Interviewer: The target is an ATPase-like protein of the AAA superfamily, from Bifidobacterium: MESADQLFTSQYRGNLYENMVVVEIVKRYQALGREPKLFYWRDSNKKEIDLIIEKGGRPLYAVEVKSSSSFNPKSFEILEDLAPDFGLPVDNRFVVYGGDESFATSHGQVIGITDLGRLVG

The starting binder is an antibody Fv, numbered sequentially along each chain: VH: EVQLQQSGAELVKPGASVKLSCTSSGFTFTDYAMQWVKQRPEEGLEWIGRIVPRTGRTKYDPKFQGKATITVDTSSNTAYLQLNSLTSEDTALYYCTRPPVGGISPESYWGQGTLVTVSA VL: DIQMTQSPASLSASVGETVTITCRASGNAGIFLSWFQQKQGKSPQLLVYSASYLLDGVPSRFSGSGSGTQYSLKINSLQPEDFGTYYCQHLYYGLFTFGGGTKLEIK

Here is the predicted structure of the unmutated complex.
Amino acid sequence: MESADQLFTSQYRGNLYENMVVVEIVKRYQALGREPKLFYWRDSNKKEIDLIIEKGGRPLYAVEVKSSSSFNPKSFEILEDLAPDFGLPVDNRFVVYGGDESFATSHGQVIGITDLGRLVG
Amino acid sequence: EVQLQQSGAELVKPGASVKLSCTSSGFTFTDYAMQWVKQRPEEGLEWIGRIVPRTGRTKYDPKFQGKATITVDTSSNTAYLQLNSLTSEDTALYYCTRPPVGGISPESYWGQGTLVTVSA
Amino acid sequence: DIQMTQSPASLSASVGETVTITCRASGNAGIFLSWFQQKQGKSPQLLVYSASYLLDGVPSRFSGSGSGTQYSLKINSLQPEDFGTYYCQHLYYGLFTFGGGTKLEIK
């Protein structure tokens, strides 16, 4: 079954909270009859994007995952530095956090855990 | 239409410095890293480094640290490559380019190249 | 740093033959590998992105494959316009690295 292998591609890794977020994203894709392609990214300075969602052979979304229920604006710093290598505009940059509210910022979109459907592209 | 327009050819003496420019149009300049690539005559492509225009942050191939400095002016959508302490090994064609891997466009865009000739 | 080892460095083949060019990465960085063709006096042109996706307008006789550390560009039924130099490029840890190139000459 190839769909389970796509959940844990060779570039994916994460902690327990990140794994929970990944599983929820996969469930939302599968509810629509689709299989997402997911991986993480690490640069030479050990900075990481927690999750990249791919579509059609290309990165579609870059996602940072934070477990805190309070949004920290610094959570976009890694995406600002790394997402341009993938040509991802601000609207395709996401911070998923532990709070309930979702909103846009000038640096990207902040997504609460109940709004992960926004990451289905 | 995406365009990367590079500055003209340079003839410079050993030990001097040169600053090349690459002016972009047809896309949101701050969404994409801008790269510089070196190609010596009859040799392969060498990635020099890239800059993130919004933050000014750079990465370089280790071979070019100390040799190359990449900067941007976001008000003019222009990236720059400065080369220091020029030697004959720096004689090459220099390209600016936008990465081929991108979220909404897989296309790769290259400037026309700027020839730098280092001659005594 | 990751190195890209591209082979062969040069290749001569006849029109109608099938050739394969390979790139080996010294580390695994996923599928972000591209293939470029450069004709004499011109900027490189993208053929294949993300290992196996062919850019629109590129003839179907070109195909890319591979993952992890090993990647290939295959050209079926060579045509006279296919001569030139081919490069792989890989994005790894925020660094873009070119292979050494393969000069393809048509006999």
């Amino acid at each position: 079954m190839e769909s389970a292998d796509q959940l844990f591609t060779s570039q994916y890794r994460g902690n327990l909270y990140e794994n929970m977020v990944v599983v929820e994203i996969v469930k939302r894709y599968q509810a629509l009859g689709r299989e997402p392609k997911l991986f993480y990214w690490r640069d030479s300075n050990k900075k990481e994007i927690d999750l990249i969602i791919e579509k059609g052979g290309r990165p579609l979304y870059a996602v940072e995952v934070k477990s805190s229920s309070s949004f920290n604006p610094k959570s976009f710093e890694i995406l600002e530095d790394l997402a341009p290598d993938f040509g991802l505009p601000v609207d395709n940059r996401f911070v998923v956090y532990g709070g309930d509210e979702s909103f846009a910022t000038s640096h990207g979109q902040v997504i609460g855990i109940t709004d992960l459907g926004r990451l289905v592209g | 239409e995406v365009q990367l327009q590079q500055s003209g050819a340079e003839l410079v003496k050993p030990g001097a410095s040169v600053k090349l420019s690459c002016t972009s149009s047809g896309f949101t300049f701050t969404d994409y890293a801008m790269q510089w690539v070196k190609q010596r005559p009859e040799e392969g492509l060498e990635w020099i480094g890239r800059i993130v225009p919004r933050t000014g942050r750079t990465k370089y191939d280790p071979k070019f640290q100390g040799k190359a400095t990449i900067t941007v002016d976001t008000s003019s959508n222009t990236a720059y490559l400065q080369l220091n302490s020029l030697t004959s090994e720096d004689t090459a064609l220099y390209y600016c380019t936008r990465p081929p891997v991108g979220g909404i466009s897989p296309e790769s865009y290259w400037g026309q190249g700027t020839l730098v000739t280092v001659s005594a | 740093d990751i190195q890209m080892t591209q082979s062969p460095a040069s290749l001569s083949a006849s029109v109608g033959e099938t050739v394969t060019i390979t790139c080996r990465a010294s580390g695994n960085a996923g599928i972000f590998l591209s293939w470029f063709q450069q004709k004499q006096g011109k900027s490189p042109q993208l053929l294949v992105y993300s290992a196996s996706y062919l850019l629109d307008g590129v003839p179907s006789r070109f195909s890319g494959s591979g993952s992890g550390t090993q990647y290939s560009l295959k050209i079926n039924s060579l045509q006279p316009e296919d001569f030139g130099t081919y490069y792989c490029q890989h994005l790894y840890y925020g660094l873009f690295t070119f292979g050494g190139g393969t000069k393809l000459e048509i006999k």

Where does it sit?

Designer: The heavy chain covers the target's acidic helical stretch from Asp81 to Phe86 and the loop after it. The light chain meets strand residues Phe39, Trp41 and Pro59 and the loops at Ser44 and Gly56–Gly57. All structures and binding outcomes here are computer predictions, not measurements. Each variant is compared with the parent, the best design so far, and residues without a chain label are the target's.

Interviewer: What does light-chain Tyr53Asp do?

Designer: Predicted binding is sharply reduced. The CDR-L2 tyrosine lies against Gly56 and Gly57, and with aspartate no reliable complex emerges. Glycines leave backbone exposed, which a flat ring probably covers better than a short, charged group.

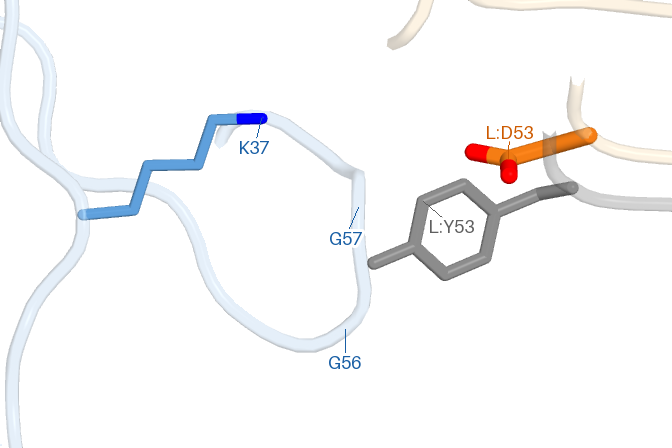
Light-chain Tyr53Asp near Gly56 and Gly57, with the old side chain gray, the new one orange and target residues blue. These views use one predicted model apiece and draw its polar contacts as dashes; the text counts only contacts that most of the models share.

Interviewer: And heavy-chain Lys59Val + Val101Gly + light-chain Phe32Ser?

Designer: Predicted binding is essentially unchanged, so the parent stays. Heavy-chain 59 loses its salt bridge to Asp43, while heavy-chain 101 remains marginal. Light-chain 32 gives up Phe39, Pro59 and Phe86, keeping only Trp41. New contacts elsewhere, including light-chain Ile31 against Trp41, may compensate.

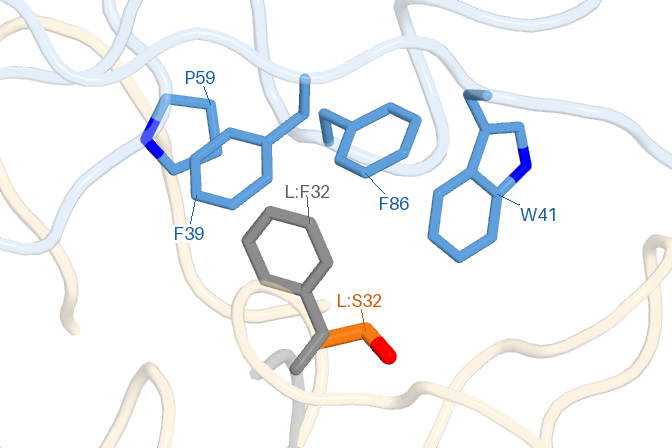
Light-chain Phe32Ser beside Phe39, Trp41, Pro59 and Phe86.

Interviewer: What about heavy-chain Val101Trp, in CDR-H3?

Designer: It is predicted to improve binding and becomes the parent. Valine only grazes the target, whereas tryptophan rests on Pro59 and makes a backbone hydrogen bond with Gly87. The large ring seems to fill unused space. The gain comes despite heavy-chain Lys59 losing its salt bridge.

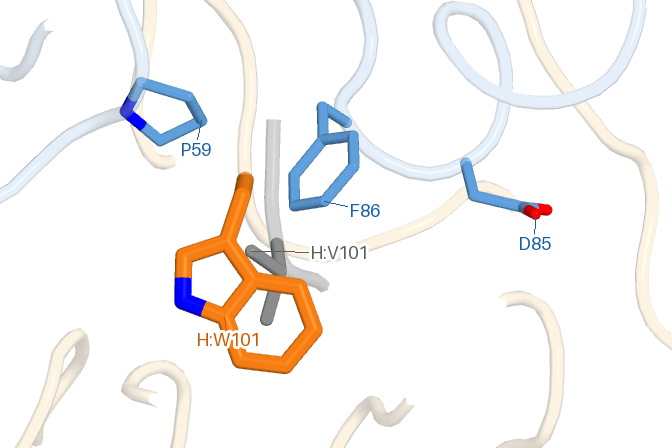
Heavy-chain Val101Trp with Pro59, Asp85 and Phe86.

Interviewer: How does light-chain Asn28Tyr fare?

Designer: It ranks lower and is dropped. Neither residue holds a lasting target contact at this CDR-L1 position, and the small shifts elsewhere don't clearly explain the decline.

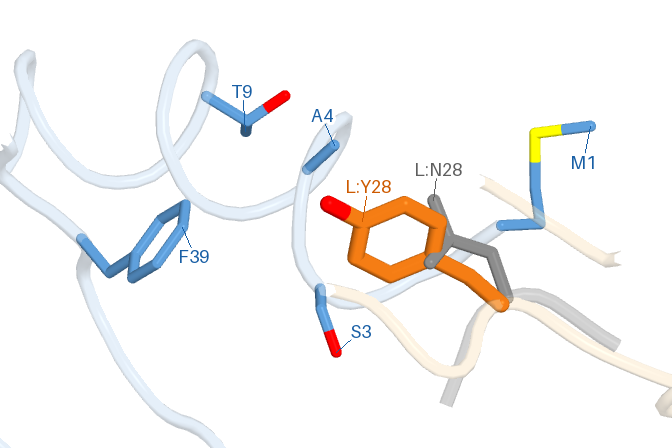
Light-chain Asn28Tyr with Met1, Ser3, Ala4, Thr9 and Phe39.

Interviewer: Take heavy-chain Val52Ile + Pro99Asp + light-chain Tyr53Gly.

Designer: That is a far poorer predicted binder, with no dependable pose. In the parent, heavy-chain Val52 touches Asp81 and Pro84, and heavy-chain Pro99 touches Asp85. Crowding the helix, putting an acid beside Asp85 and removing the ring over the glycines could each contribute.

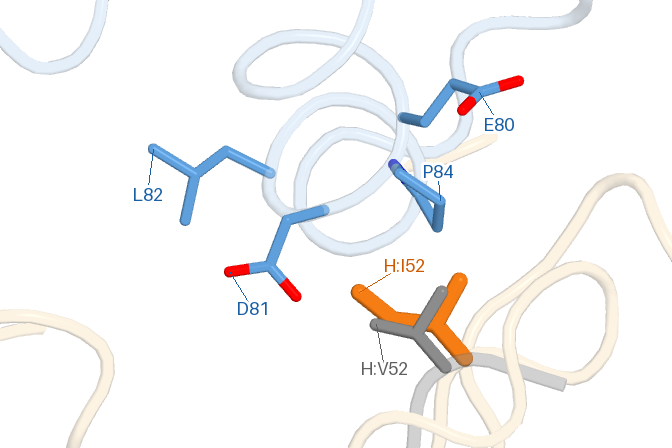
Heavy-chain Val52Ile, laid onto the parent's pose, near Asp81, Leu82 and Pro84.

Interviewer: What happens with light-chain Phe96Lys?

Designer: Predicted binding falls steeply. The CDR-L3 phenylalanine sits against Asp85, but lysine forms no lasting contact, despite its opposite charge. Light-chain Leu91 also loses Phe86, and heavy-chain Pro99 loses Asp85. The ring may support the surrounding packing in a way a flexible, charged residue cannot.

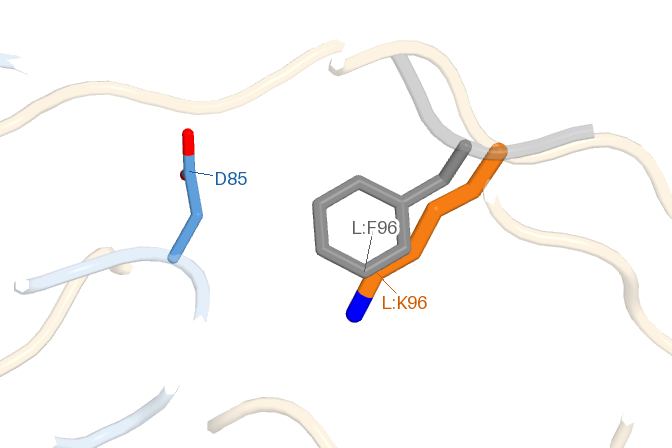
Light-chain Phe96Lys near Asp85.

Interviewer: And heavy-chain Arg50Tyr + Arg54His + light-chain Phe32Met?

Designer: It ranks far lower and has no convincing placement on the target. In the parent, heavy-chain Arg50 forms a salt bridge with Asp85 and a hydrogen bond to the Asp81 backbone. Heavy-chain Arg54 lies near the like-charged Arg93, and light-chain Phe32 touches Pro59 and Phe86. Losing the salt bridge is a plausible cause, but three things change together.

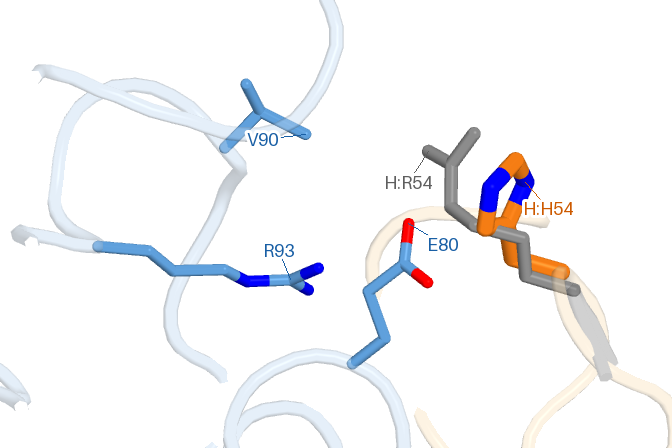
Heavy-chain Arg54His, laid onto the parent's pose, near Glu80, Val90 and Arg93.

Interviewer: What comes of heavy-chain Ile104Asp + light-chain Leu91Phe?

Designer: Predicted binding is improved, and both swaps carry forward. Light-chain 91 keeps Asp85 and Phe86 and now reaches Trp41, a natural partner for an aromatic ring. Heavy-chain 104 only brushes Arg58 before and after, though heavy-chain Gly102 gains a backbone hydrogen bond to that arginine. Either swap could be responsible.

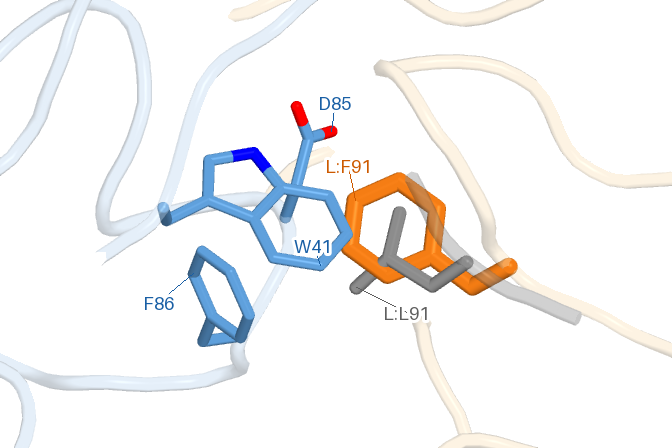
Light-chain Leu91Phe with Trp41, Asp85 and Phe86.

Interviewer: How about heavy-chain Asp31Ala + light-chain Phe32Val + Tyr93Gln?

Designer: The combination is predicted to impair binding. Heavy-chain 31 keeps its contacts with Pro89 and Arg93. Light-chain 32 shrinks from a broad hydrophobic patch to Trp41 alone, and light-chain 93 holds Ser44 but loses Asp43. Reduced packing may matter, though the earlier variant with serine at light-chain 32 loses the same contacts without penalty.

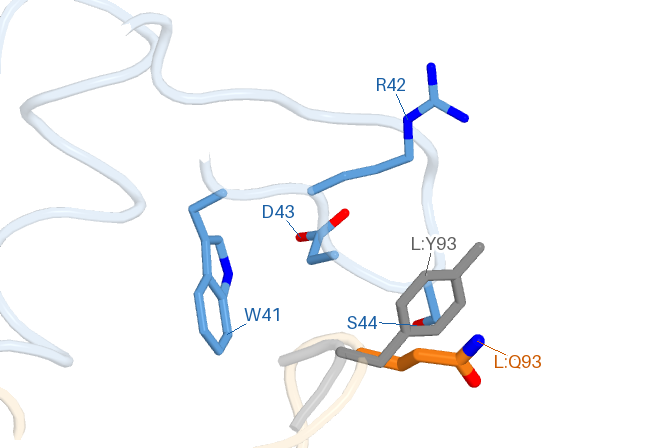
Light-chain Tyr93Gln beside Trp41, Arg42, Asp43 and Ser44.

Interviewer: What does heavy-chain Pro99Ser change?

Designer: Predicted binding stays about level, and the parent is retained. Serine sits against Asp85 as proline does, so a small, neutral residue appears sufficient at this CDR-H3 position.

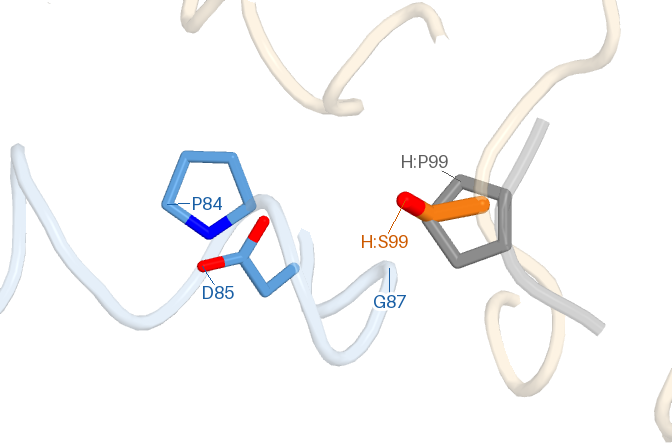
Heavy-chain Pro99Ser near Pro84, Asp85 and Gly87.

Interviewer: And heavy-chain Ala33Phe, in CDR-H1?

Designer: It is predicted to impair binding severely, leaving no trustworthy pose. Alanine nestles against Pro84 and Asp85, with a backbone hydrogen bond to Pro84. So close an approach probably leaves no room for a ring.

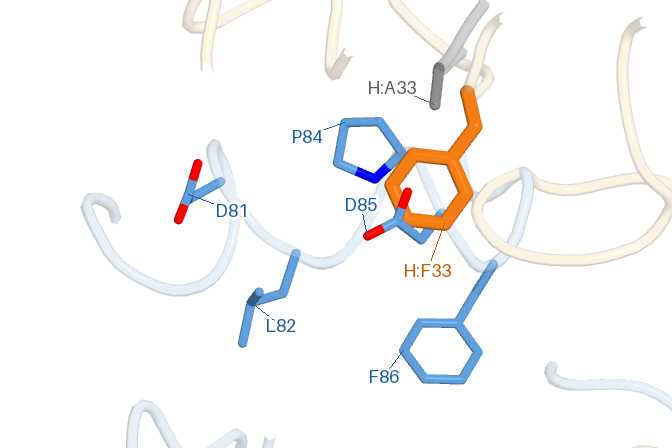
Heavy-chain Ala33Phe, laid onto the parent's pose, near Pro84, Asp85 and Phe86.

Interviewer: Where does heavy-chain Val52Met land?

Designer: It is a poorer predicted binder. Valine touches Pro84, while methionine also reaches Asp81, Leu82 and Asp85. However, heavy-chain Arg50 loses its hydrogen bond to Asp81. The extra bulk seems to disturb a neighbour, so wider contact need not mean a better fit.

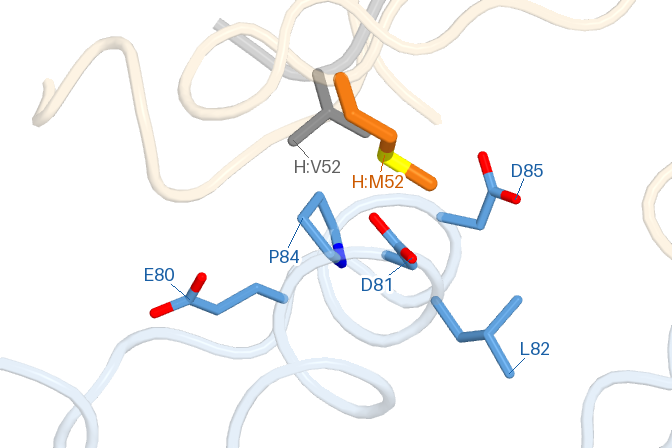
Heavy-chain Val52Met with Asp81, Leu82, Pro84 and Asp85.

Interviewer: What about heavy-chain Arg50Tyr + Pro106Ala?

Designer: Predicted binding is greatly reduced, and the placement becomes uncertain. The swaps remove the arginine that holds Asp81 and Asp85 and the proline resting on Arg58. Both variants with tyrosine at heavy-chain 50 rank far lower, which suggests the positive charge matters, although neither isolates it.

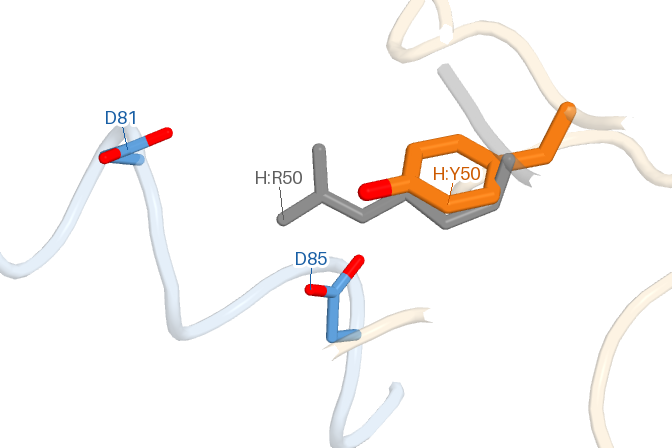
Heavy-chain Arg50Tyr near Asp81 and Asp85.

Interviewer: And light-chain Tyr93Phe?

Designer: It ranks about the same, so the parent stands. Phenylalanine preserves the packing on Asp43 and Ser44 and the backbone hydrogen bond with Ser44. The tyrosine hydroxyl looks dispensable.

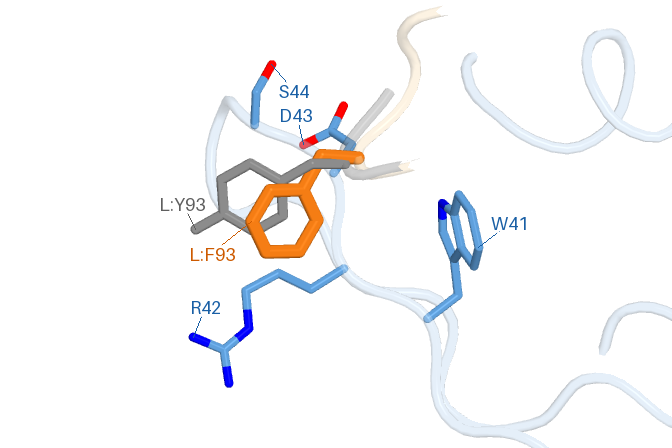
Light-chain Tyr93Phe beside Trp41, Arg42, Asp43 and Ser44.

Interviewer: How does heavy-chain Tyr32Phe + Arg57Asn + light-chain Ile31Met do?

Designer: It is a better predicted binder and replaces the parent. Heavy-chain 32 stays against Gly87. At heavy-chain 57 in CDR-H2, asparagine removes a positive charge near Lys47 and adds a hydrogen bond to Asp81. The longer methionine at light-chain 31 keeps Phe39 and reaches Glu54. Less repulsion and extra packing may both help, but their shares are unknown.

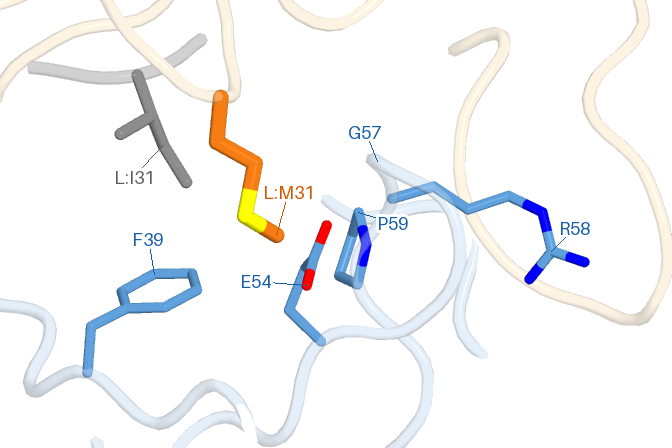
Light-chain Ile31Met with Phe39, Glu54 and Pro59.

Interviewer: Which design comes out best overall?

Designer: That one, which ranks far higher than the start and has a confidently predicted interface. It carries heavy-chain Tyr32Phe + Arg57Asn + Val101Trp + Ile104Asp and light-chain Ile31Met + Leu91Phe.

Its sequence is: VH: EVQLQQSGAELVKPGASVKLSCTSSGFTFTDFAMQWVKQRPEEGLEWIGRIVPRTGNTKYDPKFQGKATITVDTSSNTAYLQLNSLTSEDTALYYCTRPPWGGDSPESYWGQGTLVTVSA VL: DIQMTQSPASLSASVGETVTITCRASGNAGMFLSWFQQKQGKSPQLLVYSASYLLDGVPSRFSGSGSGTQYSLKINSLQPEDFGTYYCQHFYYGLFTFGGGTKLEIK

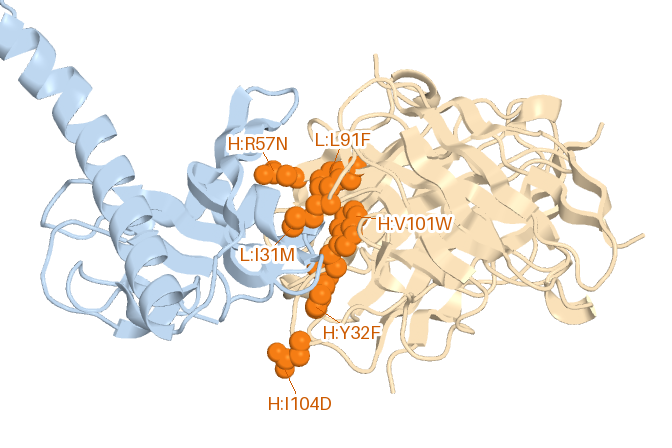
The whole final complex, with the target pale blue, the binder pale orange and side chains that differ from the start as orange spheres.

Interviewer: What does this target want from a binder?

Designer: The predictions favor a close fit along the acidic helix, with small heavy-chain Ala33, compact heavy-chain Val52 and a small, neutral residue at heavy-chain 99. They also appear to favor heavy-chain Arg50 paired with Asp85.

Around the helix, they favor rings: heavy-chain Trp101 on Pro59 and Phe86, light-chain Tyr53 over the glycine loop, light-chain Phe96 in CDR-L3, and tyrosine or phenylalanine at light-chain 93. Light-chain Phe91 by Trp41, light-chain Met31 by Phe39 and neutral, hydrogen-bonding heavy-chain Asn57 by Asp81 also fit, though each is supported only in combination.

The predictions argue against bulk at heavy-chain 33 or 52, tyrosine at light-chain 28, and trading the rings at light-chain 53 or 96 for charged side chains.